Tuning a minibinder against the ribonuclease P protein

The target was the protein component of ribonuclease P from Magnetovibrio sp., part of the enzyme that trims precursor tRNAs. Its site was an arginine- and lysine-rich face of helices, strands and loops, which the 88-residue binder met mainly with its second and third helices. Every structure and outcome here was predicted by computer, and none was confirmed by experiment.

Target sequence: MPTVQSNSVTITRLKRRSDFVSITRRGQKWATPGLVLQSHRRKGAETTSRDGIRVGFTVTKKVGNAVIRNRARRRLKAVAGDIIATHGQDLTDYVLIGRAGTLKRPYALLVSDLKTAMQRLNAYRA

Starting binder: QFELSEEDYQKAYDYMLDVVRKSPDLTEDDYEDVVGFIESRSEYFAKELAKDGSEEEYLEYFNQIYNILMGVWAKALDKYDEEQEENQ

Co-folded model of the target and the binder:
Amino acid sequence: MPTVQSNSVTITRLKRRSDFVSITRRGQKWATPGLVLQSHRRKGAETTSRDGIRVGFTVTKKVGNAVIRNRARRRLKAVAGDIIATHGQDLTDYVLIGRAGTLKRPYALLVSDLKTAMQRLNAYRA
Amino acid sequence: QFELSEEDYQKAYDYMLDVVRKSPDLTEDDYEDVVGFIESRSEYFAKELAKDGSEEEYLEYFNQIYNILMGVWAKALDKYDEEQEENQ
């Protein structure tokens, strides 16, 4: 019998320019062959929102034209949706940055890349 | 232990500062341009340092350089904010 979880951690999109700038200044970064991960755990005074986890996506122009960048963004969203829902830390901002390899790297390896990056940044919930 | 030369640091800083000065709203495209620059320079330096080394050695250099250049980006953003406070 399938069970729908109603108490899952809230995940929202990190969209504002100021939030992306803040994670650049305060967060940690880890590059993998398929993506770069930035993360920042919000603490004390930074906890101004009831949003649990926030996830943002950036794809550099080197990846390709707008169509190609949107495809890369979709791949990153898929990887993040599964992994961060299960293994994301509460009150943490994540930004996934697409690279040239994001489209060509096998999906399973992108998943491994994200898990590895989260572990290296101490942002992986077991 | 890679360190940017003073010349390479200044070039990156000047470019990044110029981006935010010309586009204070920092559109998504502008942000992506800076990150693309960081990736390209990181690839360049990592290839030079790793040469015929392993993929793991290359990735270690890439990570070091990428973090340094992200730091330069943070400094350029700080400088711009200081300029805005002085010009209020």

Each change refers to the binder, and each variant was built on and compared with the working design, the best up to that point.

Carrying T27G, Y80F and Q84E, the modeled complex appeared about as stable as the start. Neither loop position 27 nor the two helix 3 positions touched the target consistently, before or after, which probably left little to gain or lose.

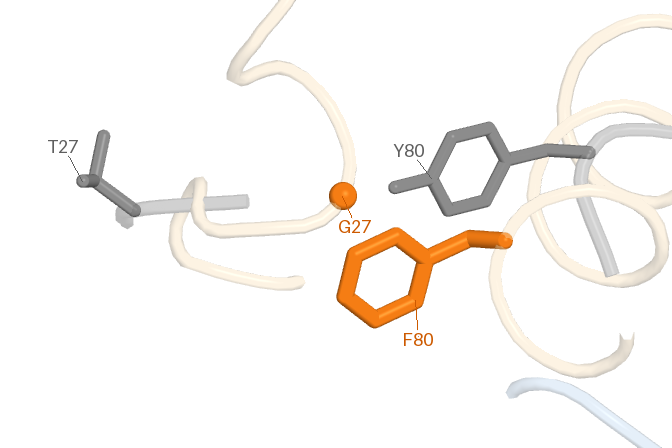
T27G and Y80F with the old binder laid onto the new pose, showing old side chains gray and new ones orange, with no target residue (blue in later close-ups) near enough to draw. Here and below, any dashes link polar atoms that lie close in one sampled model; the text goes by what most predictions agree on, which may be fewer bonds.

Our calculations indicated that V35I with L77I was roughly neutral toward complex formation. In helix 2, I35 sat against target T60 and I97 just as valine had. In helix 3, position 77 traded a backbone hydrogen bond to target R25 for nonpolar contact with target V21. The starting design stayed.

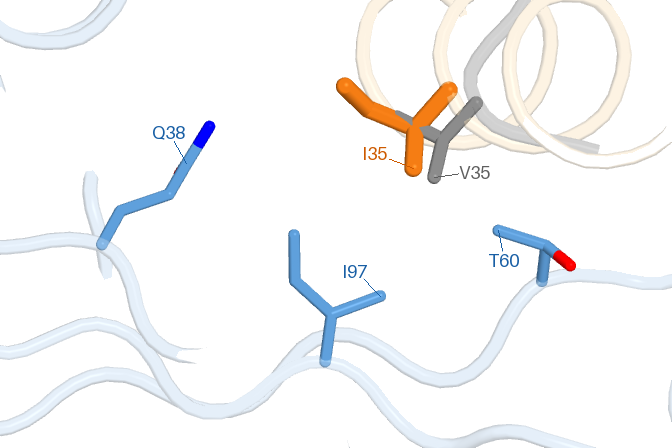
V35I beside target Q38, T60 and I97.

Modeling suggested that, upon E32D, N63D and L77W, the binder lost much of its affinity. No reliable placement emerged, so the cause was unclear. Shortening E32 may have strained its salt bridge to target R73, aspartate lacks the amide that could donate N63's hydrogen bond to the target A31 backbone, and tryptophan may have crowded position 77.

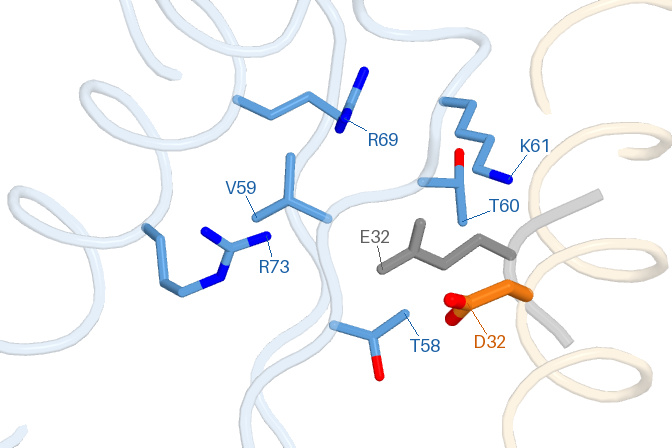
E32D near target T58, V59, R69 and R73.

Here D29E with D78N kept predicted binding about steady. The longer E29 in helix 2 formed a salt bridge with target K61, while position 78 in helix 3 went from a salt bridge with target R25 to a hydrogen bond. The two may have offset each other, and neither was kept.

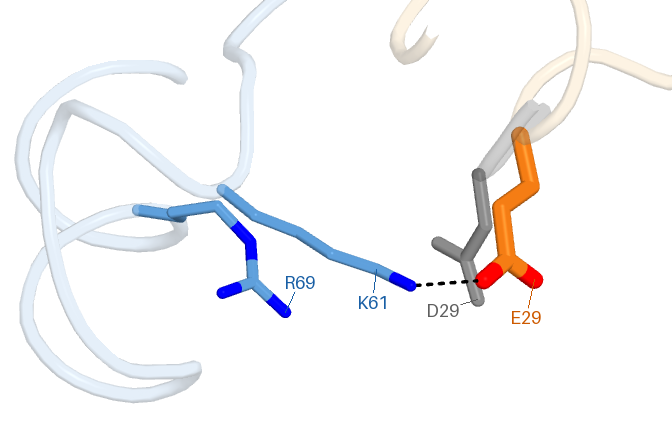
D29E with target K61 and R69.

The bottom line on M70L with D81E was poorer predicted binding. In helix 3, M70 had rested against target K29 and D81 had paired with target R25. Both swaps preserved the chemistry while altering shape or reach, but the variant's position was too uncertain to show which mattered.

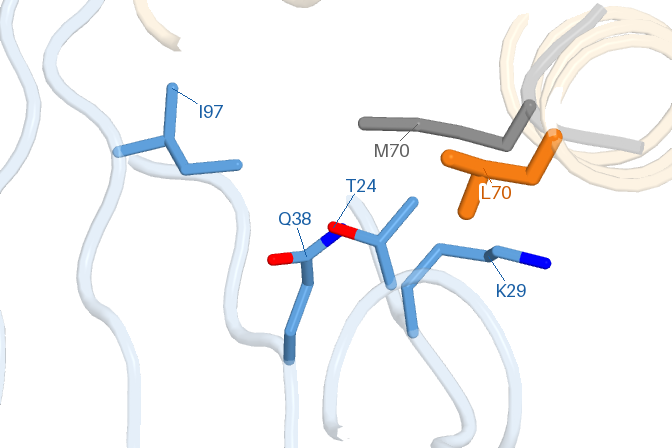
M70L among target T24, K29, Q38 and I97.

With E55F and D78E, the predicted complex looked far less stable. E55 in helix 3 had no consistent partner, while D78 had a salt bridge to target R25 that glutamate could in principle preserve. The model settled on no dependable arrangement, leaving the drop unexplained.

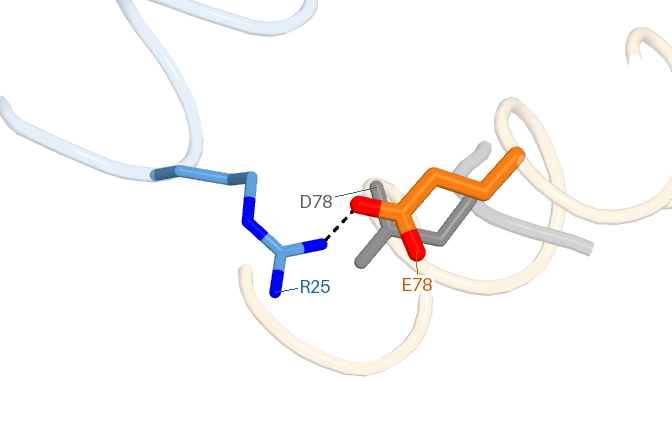
D78E next to target R25.

The calculations indicated that S40D, W73F and Q84E together favored complex formation. In helix 2, S40's hydrogen bond to target K62 became a salt bridge with added side-chain contact, a natural fit for a lysine. The smaller F73 still lay against target T24, neighboring L77 picked up target V21, and E84 stayed clear. No single change could be credited, and all three entered the working design.

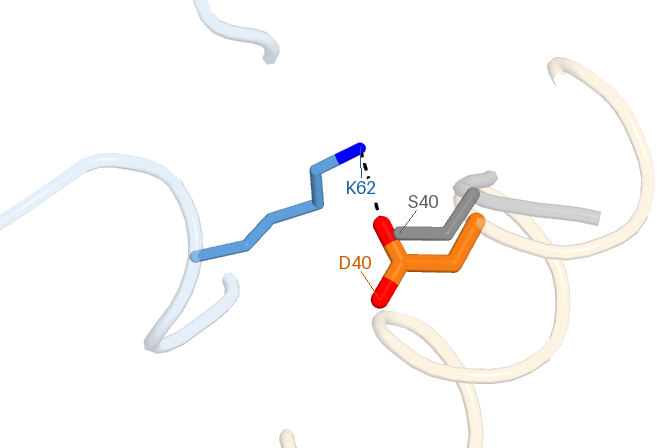
S40D next to target K62.

In the model, upon N67D and L77I, the binder retained roughly the same affinity. Position 67 in helix 3 only grazed target K29 either way. I77 kept target V21 and exchanged R25 for T24. Binder E28 gained a salt bridge to target R13, but D40 lost its own to K62. The pair was not adopted.

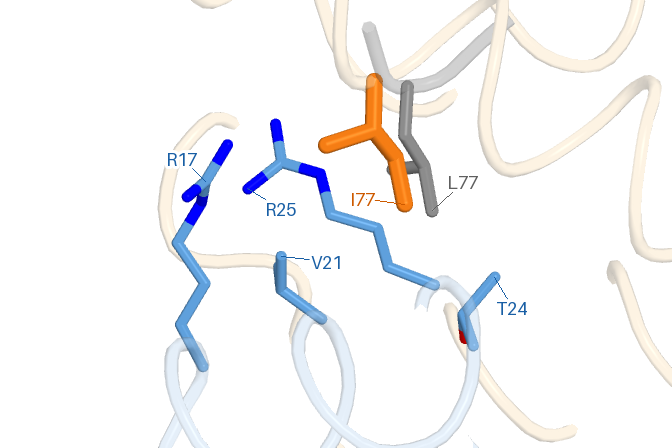
L77I among target R17, V21, T24 and R25.

Here E39A with L77I raised predicted binding sharply. E39 in helix 2 had contacted target K62 and formed a salt bridge with R99, whereas alanine merely brushed target T60. I77 again met target V21 and T24, binder E28 reached target R13 and F20, and binder E32 gained a hydrogen bond to the target V59 backbone.

Since L77I had appeared in two neutral variants, E39A was the likelier contributor, though it was never tried alone. Perhaps the smaller side chain let the helix seat better, outweighing the lost salt bridge. Both changes were carried forward.

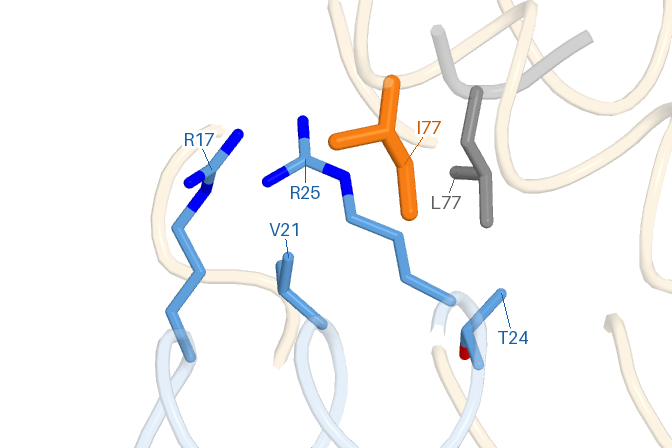
L77I, made alongside E39A, with target R17, V21, T24 and R25.

For D25E, Y31K and I77L, the bottom line was much poorer predicted binding. Loop position 25 still only skimmed target R17, and L77 kept target V21 and T24. Y31 in helix 2 had lain against target F20 and hydrogen-bonded to Q38. Lysine kept F20 but bonded to the target K15 backbone instead, and binder E28 lost its partners. Replacing a ring with a positive charge on this basic face was a plausible cause.

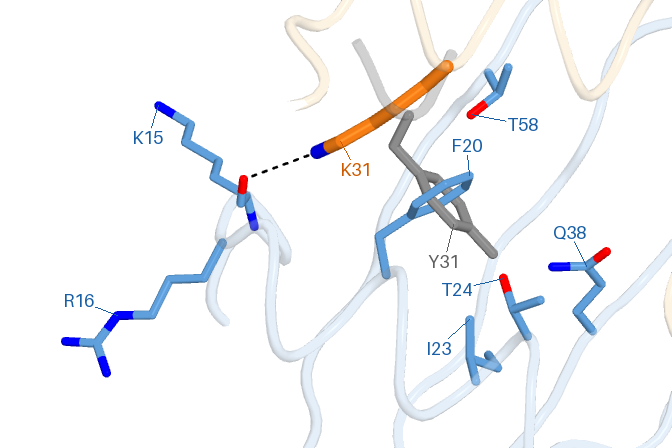
Y31K among target K15, F20, Q38 and T58.

Carrying E28D, M70G and Y80F, the complex was predicted to be far less stable. It had no trustworthy pose to inspect. Aspartate may have fallen short of target R13, and glycine removed the side chain that covered target T24 and K29, besides being poor at holding a helix. Y80 had hardly reached target R17.

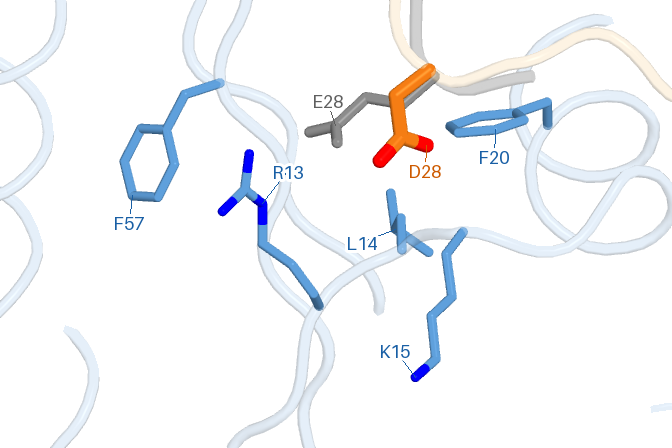
E28D near target R13, K15 and F20, with the variant laid onto the earlier design's pose.

Our calculations indicated that L26N with G36A strongly disfavored complex formation. Loop residue L26 had leaned on target R17, and G36 in helix 2 had just touched target T60. A polar replacement might have spoiled the former contact, or an added methyl crowded the latter, but the placement was too doubtful to tell.

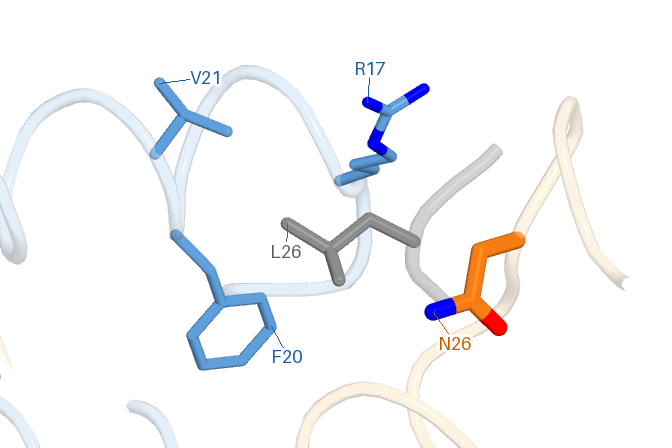
L26N near target R17, F20 and V21.

Modeling suggested that, upon E28R, E55D and N63L, the binder lost a great deal of affinity. R28 gave up target R13 and F20, consistent with repulsion between arginines. L63 in helix 3 touched target K29 and W30, but its side chain could not hydrogen-bond to the target A31 backbone as asparagine had. Position 55 lost only a faint contact with target P33.

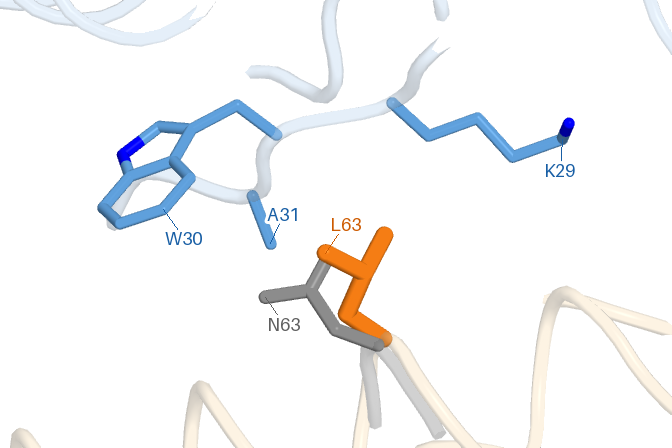
N63L beside target K29, W30 and A31.

Here D40S with I77L lowered predicted binding. Both restored starting residues. D40 had been resting against target K62 without a salt bridge, and serine scarcely reached it, while L77 kept target V21 and T24. That hinted at a role for D40, though I77L could have contributed.

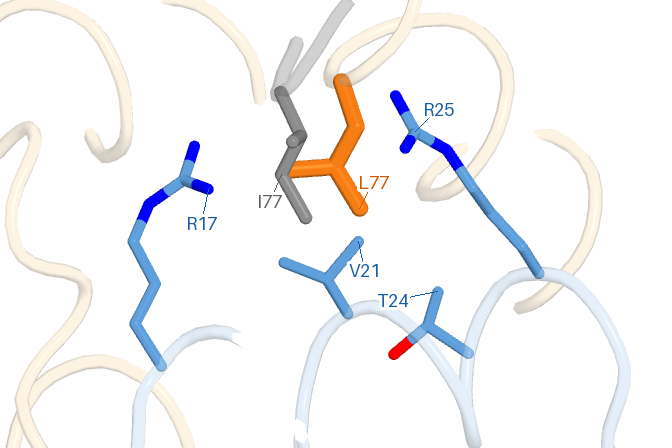
I77L with target R17, V21, T24 and R25.

The bottom line on N63Q with Y66F was improved predicted binding. The longer Q63 hydrogen-bonded to the backbone of target K29 as well as A31, and added contact with W30. One turn along helix 3, F66 gave up tyrosine's hydrogen bond to target Q38 but added nonpolar I97 to its contacts with K29 and V36. Binder E32 also gained a salt bridge to target R69. Either change could have helped, and both joined the working design.

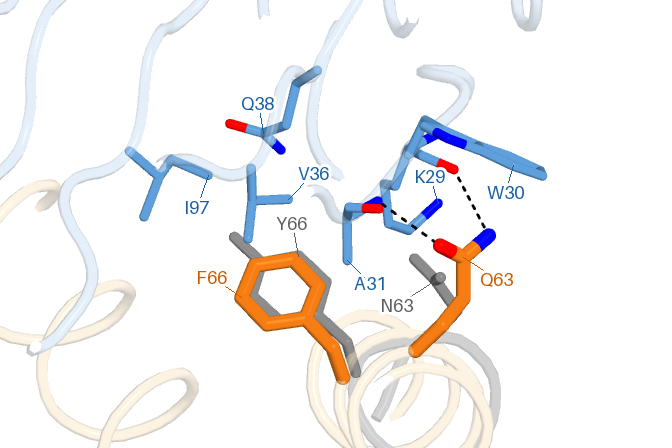
N63Q and Y66F against target K29, W30, A31, V36, Q38 and I97.

With E32L and D78N, the modeled complex appeared far less stable. E32 had paired with target R69 and R73, bonded to the V59 backbone and lain against T58 and V59. Leucine managed only a backbone hydrogen bond to target T58. N78 again reduced the target R25 salt bridge to a hydrogen bond, but it had featured in a neutral variant, so the missing glutamate was the stronger suspect.

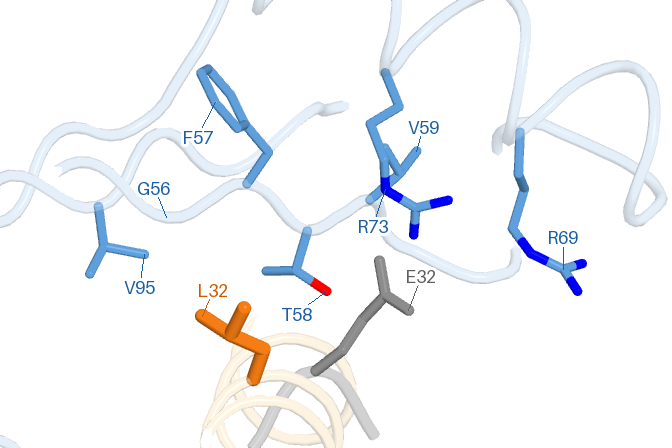
E32L near target T58, V59, R69 and R73.

The calculations indicated that V35L with V72I strongly disfavored complex formation. L35 still touched target T58 and I97, and position 72 in helix 3 stayed out of contact. However, binder Y31, E32 and D40 lost interactions with target T58, R69 and T60, respectively. Since isoleucine had been tolerated at 35 earlier, leucine's different branching may have nudged helix 2, though V72I could not be excluded.

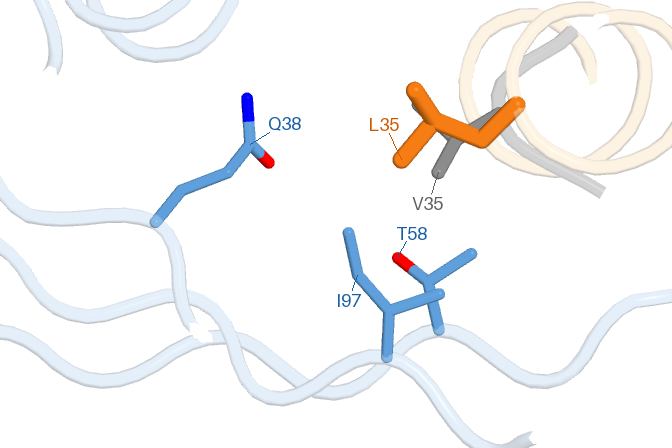
V35L beside target Q38, T58 and I97.

Modeling suggested that, upon Y31K and I77L, the binder lost much of its affinity. K31 again bonded to the target K15 backbone, giving up Q38 and T58, and binder E28 again lost target R13 and F20. L77 kept target V21 but not T24. Both Y31K variants fared worse against their working designs than the D40S and I77L pair had, which pointed toward the lysine.

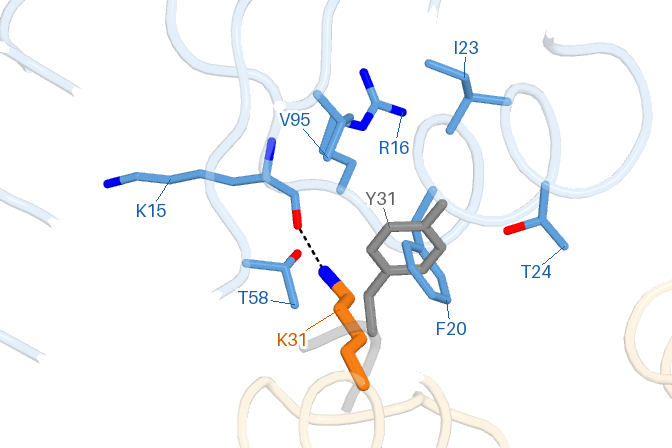
Y31K among target K15, F20, T24 and T58.

The best design overall was the one that gained N63Q and Y66F on top of E39A, S40D, W73F, L77I and Q84E. It was predicted to bind far better than the start, with a confidently modeled interface.

Final binder: QFELSEEDYQKAYDYMLDVVRKSPDLTEDDYEDVVGFIADRSEYFAKELAKDGSEEEYLEYFQQIFNILMGVFAKAIDKYDEEEEENQ

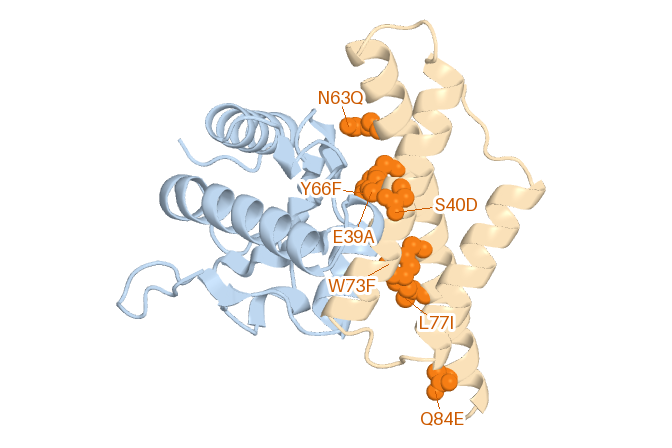
The whole final complex, with the target pale blue, the binder pale orange and side chains that differ from the start as orange spheres.

Allowing that changes were always tested in groups, the predictions favored a binder with well-placed acids on helix 2: glutamate at 28 for target R13, glutamate at 32 for target R69 and R73, and aspartate at 40 by target T60 and K62. Among these they favored tyrosine at 31 against target F20 and Q38, valine at 35 against target I97, and a small residue at 39.

On helix 3 they favored glutamine at 63 for the target's strand backbone, then nonpolar F66, M70, F73 and I77 across target V36, I97, K29, T24 and V21, with aspartates at 78 and 81 near target R25. They argued against positive charge at 28 or 31, losing the amide at 63, and shortening or removing the acid at 32. Even conservative swaps such as V35L and M70L appeared in variants predicted to bind worse, so shape seemed to matter alongside charge.